Nanobody swaps against a proton-translocating pyrophosphatase

The target is the membrane-bound proton-translocating pyrophosphatase of Oceanicaulis, possibly just one domain of it: MREFGEDETCPRNVDVPSIVVPVESHHYLYGYAFVTPRICLARGVSETRFIERLHFMVDVMVRSAHRHPFHMDDQGVIDREATREVLLSALGEVVDPAQIERLDLLGSDIRPMN

The starting nanobody, numbered sequentially along its chain: QVQLQESGGGLVQAGGSLRLSCAAAGRTSSIQIAGWFRQAPGKEREFVGTMIWASGKTYYADSVKGRFIISRDNAKNTVYLQMNSLKPEDTAVYYCAATAVDLRSGSSELYWGQGTQVTVSS

This is the structural model for those sequences.
């Protein structure tokens, strides 16, 4: 089983712009997070062919996050695994999931409402 | 709400150059990624190239790599496509695409321009 998240070994990756996603705490909109996904490509996948779908991948990730807001606990920590699952599911709508070895979430900055 | 407006299309001879511009207008918008697609008659819209706004990193389709250059003017919310060494097969309607953040809601959306015609003659 491969661990996802903070692994820095991702030699074949695609830069994805930071996306703004809603964050809930206790069933209320708490604010927004700036999340920077990093897509690690599976062996044999052409970066050039993969990035042709980049705009669509960004679009579906944002749309899915707005339908399934991320959750923050009382200590201000986002459930990173649940967040990764939401984003991976969204990516599967526009690319073959087998093309993705791993999705890393690089840093997040949570901005409260007001 | 973002409106994208392309300009700079036209007729050019093979081997020539054109520069396309795509200006983003909107009250509370910040571009995250912006780029270009094109569609030739009877074909599906295809990716040309894009830029991640914050880093300036660019990606290009193999068919245009080395000939097309994407740049930006951050102050004007404008992305450019410099097309060099143009070929008849580059003839298409070129569309600007951008993902932009609505600063009031914090949400991101993907926007498309109306397109600008580029025709490359032999």
């Amino acid at each position: 089983m491969r661990e996802f998240g903070e692994d820095e070994t991702c030699p074949r990756n695609v830069d994805v712009p930071s996306i703004v996603v809603p964050v809930e705490s206790h069933h209320y909109l708490y604010g927004y997070a700036f999340v920077t996904p990093r897509i690690c490509l599976a062996r044999g996948v052409s970066e050039t062919r993969f990035i042709e779908r980049l705009h669509f991948m960004v679009d579906v990730m944002v749309r899915s996050a707005h339908r399934h807001p991320f959750h923050m606990d009382d200590q201000g920590v986002i459930d990173r695994e649940a967040t990764r699952e939401v984003l991976l599911s969204a990516l599967g709508e526009v690319v073959d999931p087998a093309q993705i070895e791993r999705l890393d979430l690089l840093g997040s900055d949570i901005r409260p409402m007001n | 709400q973002v409106q994208l407006q392309e300009s700079g299309g036209g007729l050019v001879q093979a081997g020539g150059s054109l520069r396309l511009s795509c200006a983003a207008a909107g009250r509370t918008s910040s571009i995250q990624i912006a780029g270009w697609f094109r569609q030739a008659p009877g074909k599906e819209r295809e990716f040309v190239g894009t830029m991640i706004w914050a880093s300036g990193k660019t990606y290009y389709a193999d068919s245009v790599k080395g000939r097309f250059i994407i740049s930006r003017d951050n102050a004007k919310n404008t992305v450019y496509l410099q097309m060099n060494s143009l070929k008849p097969e580059d003839t298409a309607v070129y569309y600007c695409a951008a993902t932009a953040v609505d600063l009031r809601s914090g949400s991101s959306e993907l926007y498309w321009g109306q397109g600008t015609q580029v025709t490359v003659s032999s």

All structures and binding effects here are predicted by computation, not measured in a laboratory.

Q: With the starting nanobody as the reference, what does T99→K in CDR3 do?

A: The calculation strongly disfavors it. Binder T99 rests against V58 on a target helix, whereas the lysine mutant cannot be placed reliably on the target. A long, charged side chain probably fits poorly against this hydrophobic spot.

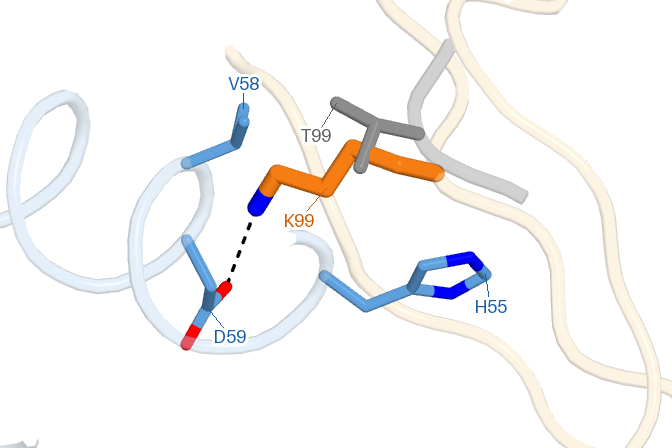
T99→K near target H55, V58 and D59, with the old side chain gray, the new one orange and target residues blue. In every panel, a dashed line is a polar contact in that particular model; the description keeps to bonds found in a majority of the models.

Q: How does Y59→R in CDR2 fare together with S105→P and S108→P in CDR3?

A: This mutant is disfavored. In the reference, Y59 hydrogen-bonds to the target's D15 backbone and lies against its I51 and L54, while S105 grazes target Y32 and S108 meets target V62. The mutant has no dependable modelled position. Losing the ring or constraining the loop with prolines could each be responsible.

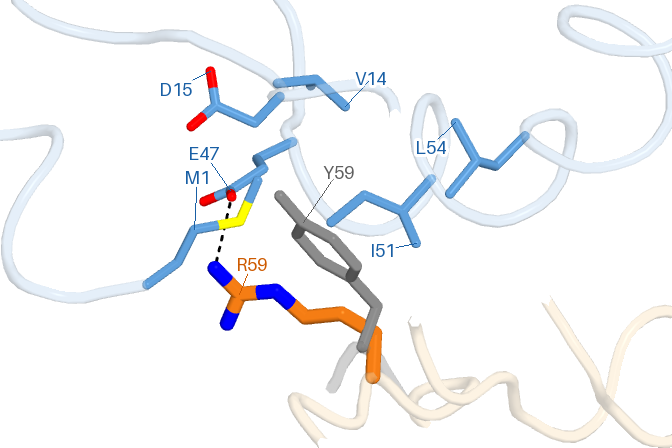
Y59→R near target D15, E47, I51 and L54.

Q: What follows from G35→W in CDR1?

A: The swap is favored by the calculation, and this mutant becomes the reference. Glycine hardly reaches target H55, but tryptophan lies against E52, L54 and H55 on that helix, probably filling space left empty before. The nanobody also shifts. Its F47 and Y60 backbone reach target T48, and its T99 hydrogen-bonds to target H55. In exchange, binder I33 and F37 leave target H55, and F37 also leaves target F56.

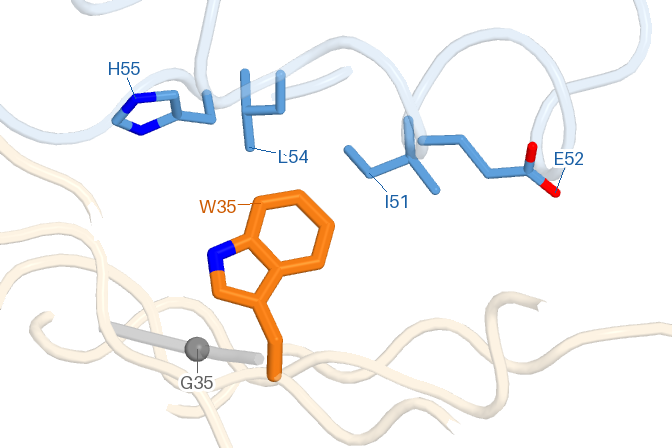
G35→W near target I51, E52, L54 and H55.

Q: What about Y59→S in CDR2 with R104→F and S108→Y in CDR3?

A: The calculation disfavors the combination. Binder Y59 now contacts target E47 and I51, and serine keeps only I51. R104 brushes target H66, while phenylalanine finds no lasting partner. Y108 spreads across target V58, D59 and V62 but lacks the serine's hydrogen bond to D59. The losses may outweigh the wider contact, though no single swap can be blamed.

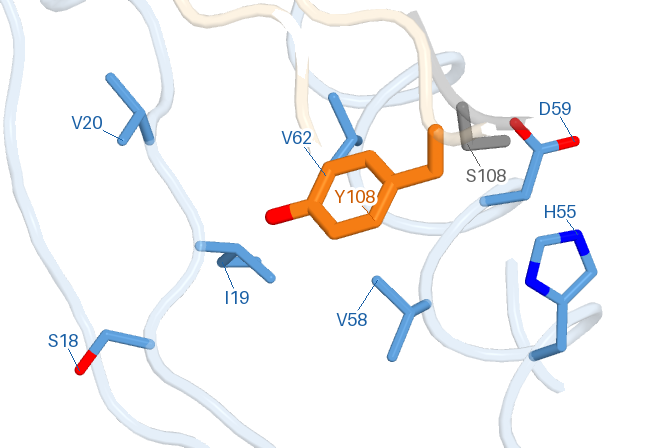
S108→Y near target V58, D59 and V62.

Q: How do I52→K in CDR2 and S105→Y in CDR3 compare with the reference?

A: They are heavily disfavored. Binder I52 sits against P17 in a target loop, and S105 only skims target H66. With both swaps, no reliable complex emerges. Placing a charge against the nonpolar proline is a plausible cost, but the added tyrosine could also contribute.

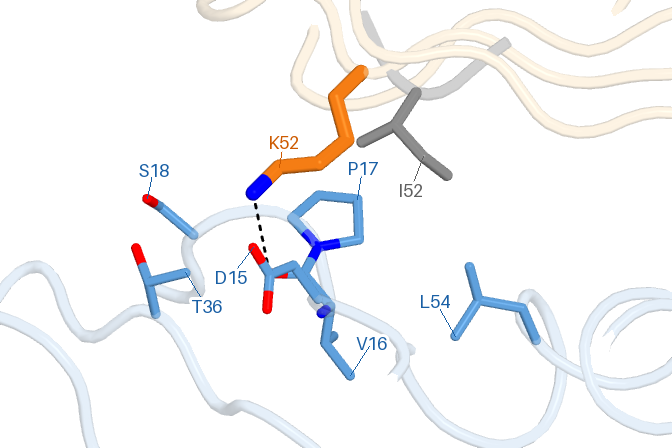
I52→K near target D15, V16, P17 and L54.

Q: What happens with Q32→L and I33→L, neighbors in CDR1?

A: The pair is favored and carried forward as the reference. Both positions keep their partners: target P17 for position 32, and target P17 and L54 for position 33. Elsewhere, binder I52 gains contact with target D15, and binder D62 hydrogen-bonds to target T48. Leucines may suit this nonpolar patch better, although their own contacts do not explain the gain or show which matters.

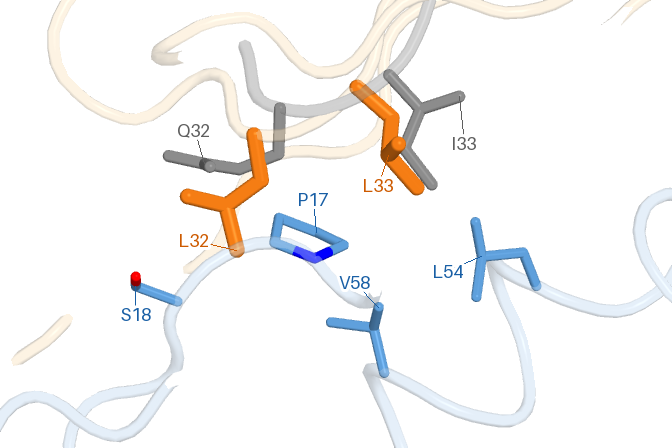
Q32→L and I33→L near target P17, S18, L54 and V58.

Q: What is the effect of V101→I, S105→N and E109→T, all in CDR3?

A: The mutant is disfavored by the calculation. Isoleucine meets target V62 just as valine does. Position 105 trades a faint contact with target H66 for one with target R63, and position 109 stays at the fringe of target H55. These small differences leave the result unexplained.

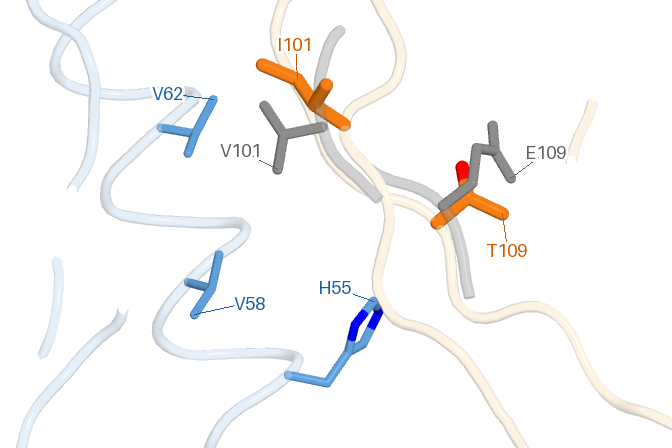
V101→I and E109→T near target H55, V58 and V62.

Q: How does the nanobody respond to T50→L and I52→Y in CDR2 with R104→V in CDR3?

A: The calculation favors this mutant, making it the new reference. L50 settles against target I51, which threonine scarcely reaches. Y52 keeps the isoleucine's contacts with target D15 and P17, and adds target L54 and a hydrogen bond to the D15 backbone. V104 remains peripheral, near target H66.

Binder Y59 exchanges a hydrogen bond to the target's D15 backbone for one to target E47, and binder T99 gains target V58. The salt bridge from binder K57 to target D15 disappears, as does the bond from binder D62 to target T48. Fuller hydrophobic contact in CDR2 may more than repay these losses, but the three swaps share the result.

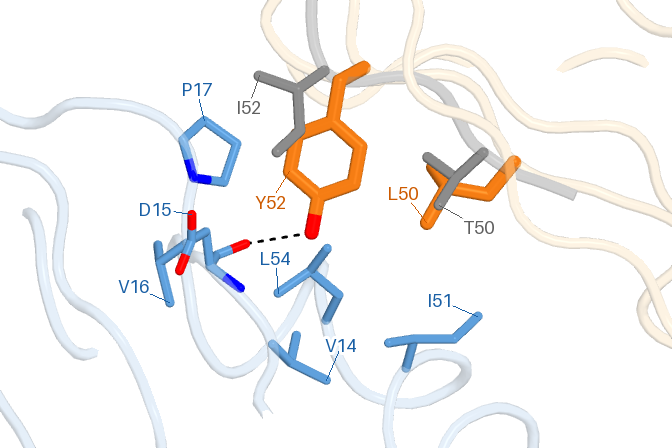
T50→L and I52→Y near target D15, P17, I51 and L54.

Q: What do L32→Y and L33→F do in CDR1?

A: The calculation is about indifferent, so the reference stays. Both rings keep the leucines' contacts and extend to target V58, and the tyrosine hydrogen-bonds to the target's S18 backbone. Binder T99, however, loses target V58. The rings may be taking over a contact more than adding one.

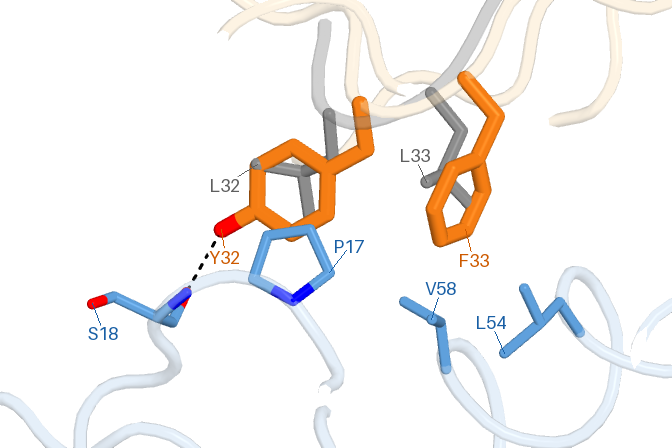
L32→Y and L33→F near target P17, S18, L54 and V58.

Q: What comes of Y52→N in CDR2?

A: It is disfavored. The tyrosine covers target D15, P17 and L54 and bonds to the D15 backbone, whereas asparagine only brushes target D15, V16 and P17. Binder Y59 switches its hydrogen bond from target E47 to the D15 backbone, binder T99 loses target V58, and the binder's L103 backbone gains a bond to target H66. A short polar group seems unable to replace a ring spanning the target's strand, loop and helix.

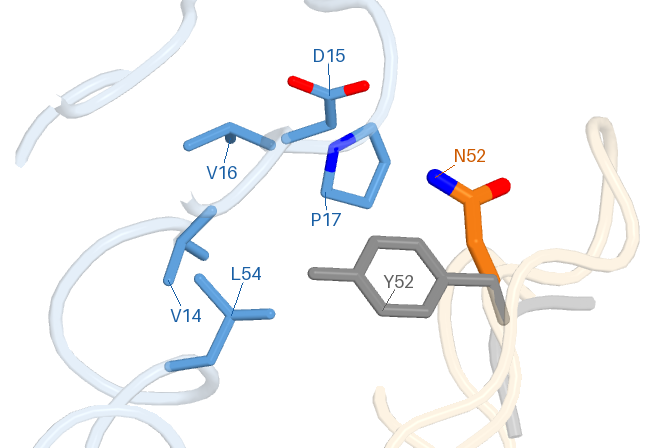
Y52→N near target D15, V16, P17 and L54.

Q: How does W35→G in CDR1 fare in the present reference?

A: The calculation disfavors the reversion. The tryptophan's contacts with target E52, L54 and H55 shrink to a faint touch on H55, and the nanobody shifts. Binder L33, F37 and Y52 pick up target H55, F56 and I51, respectively, while binder F47, T99 and V101 lose contact with target I51, H55 and V62. The large ring thus appears to help position the rest of the interface.

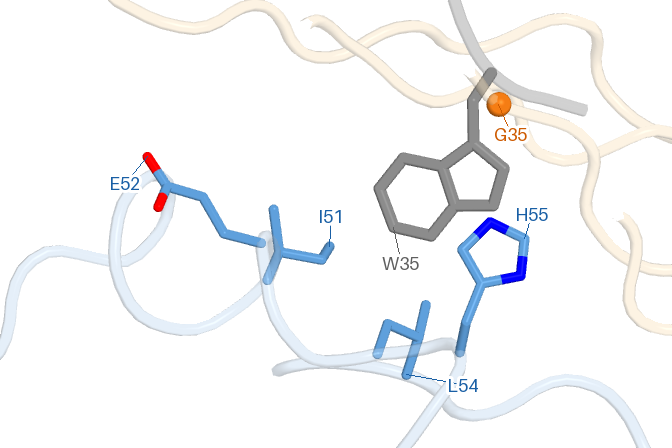
W35→G near target I51, E52, L54 and H55.

Q: What does Y59→H in CDR2 change?

A: It is neither favored nor disfavored to any clear degree, and the reference is kept. Histidine stays against target I51 but gives up the tyrosine's contact and hydrogen bond with target E47. That bond therefore looks dispensable, perhaps because an exposed glutamate is served equally well by water.

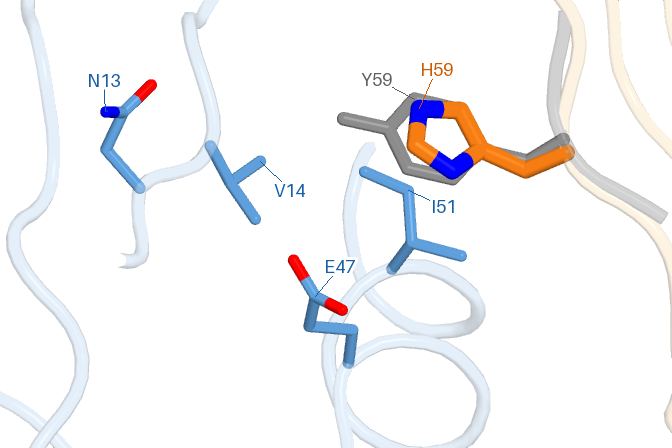
Y59→H near target E47 and I51.

Q: What is the result of L32→S in CDR1 with T99→S in CDR3?

A: The two swaps together are disfavored. S32 still meets target P17, with less nonpolar surface to offer. S99 preserves the hydrogen bond to target H55 but loses the threonine's close fit against H55 and V58. The missing methyl group may matter, though its effect cannot be separated from that of the lost leucine.

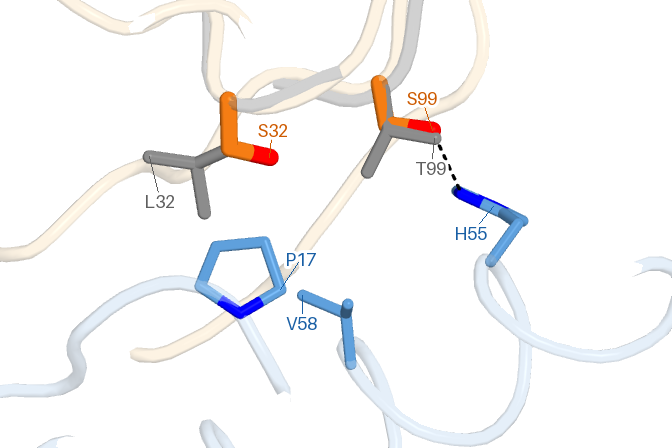
L32→S and T99→S near target P17, H55 and V58.

Q: What if W35→G in CDR1 is combined with Y52→I in CDR2?

A: This mutant is strongly disfavored by the calculation. Glycine again gives up the tryptophan's hold on the target helix. Isoleucine loses the tyrosine's backbone hydrogen bond and P17 contact, and only grazes target D15 and L54. As the nanobody shifts, its L33 and W112 gain target H55 and F56, but its T99, V101 and L103 lose contact with target H55, V62 and V20. The setback exceeds that of W35→G alone, suggesting that Y52 makes its own contribution.

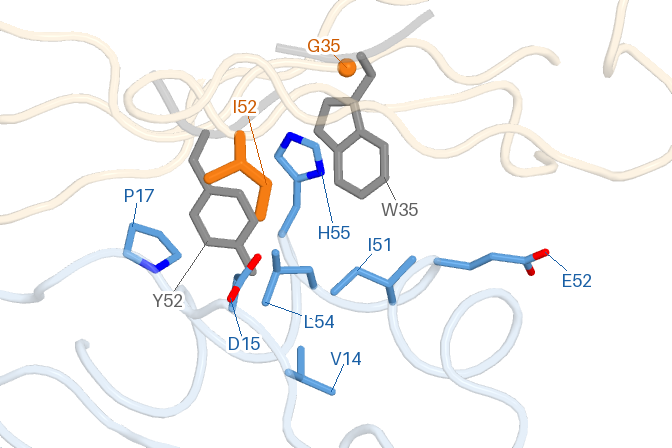
W35→G and Y52→I near target D15, P17, E52, L54 and H55.

Q: How does L33→F in CDR1 fare alongside L50→T and Y52→I in CDR2?

A: The calculation disfavors it by a wide margin. In the reference, these positions cover target D15, P17, I51 and L54, but the mutant yields no trustworthy arrangement to inspect. Since F33 is tolerated beside binder Y32, the CDR2 reversions are the likelier cause, although F33 may behave differently here.

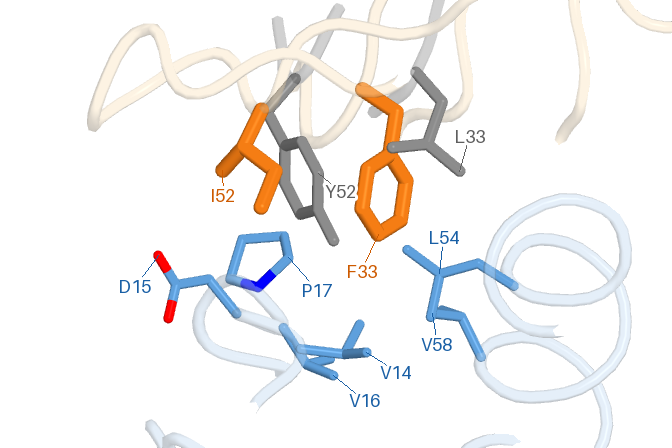
L33→F and Y52→I near target D15, P17, L54 and V58.

Q: What does L32→F in CDR1 do by itself?

A: It is disfavored. Phenylalanine meets target P17, as leucine does, while binder T99 loses target V58. Unlike the earlier Y32 and F33 pair, it supplies neither a replacement V58 contact nor a bond to the target's S18 backbone, which may explain the different outcome.

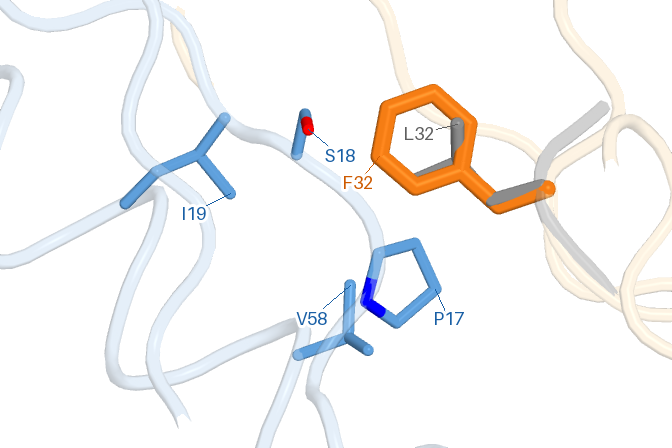
L32→F near target P17, S18 and V58.

The best design overall is the standing reference, which carries Q32→L, I33→L, G35→W, T50→L, I52→Y and R104→V. The calculation strongly favors it over the start and models its interface with confidence.

Its sequence is: QVQLQESGGGLVQAGGSLRLSCAAAGRTSSILLAWWFRQAPGKEREFVGLMYWASGKTYYADSVKGRFIISRDNAKNTVYLQMNSLKPEDTAVYYCAATAVDLVSGSSELYWGQGTQVTVSS

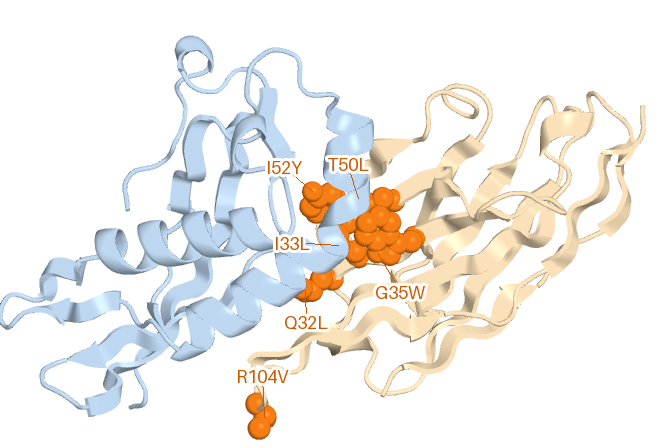
The whole final complex, with the target pale blue, the binder pale orange and side chains that differ from the start as orange spheres.

The predictions favor a binder that covers the target's helical face from I51 to V62 and the neighboring D15 and P17. The best-supported choices are two large aromatics: binder W35 against target E52, L54 and H55, and binder Y52 across target D15, P17 and L54, with a backbone hydrogen bond. Leucines at binder positions 32, 33 and 50 suit the nonpolar surfaces of target P17, L54 and I51, though each arrives with other swaps.

In CDR3, the favored design uses compact side chains: T99 and S108 hydrogen-bond to target H55 and D59, and V101 meets target V62. Binder position 59 accepts tyrosine or histidine against target I51. The calculation argues against glycine at binder position 35, asparagine at 52, lysine at 99 and a lone phenylalanine swap at 32. Evidence against lysine at 52 or prolines in CDR3 is less direct, since they appear only in combinations.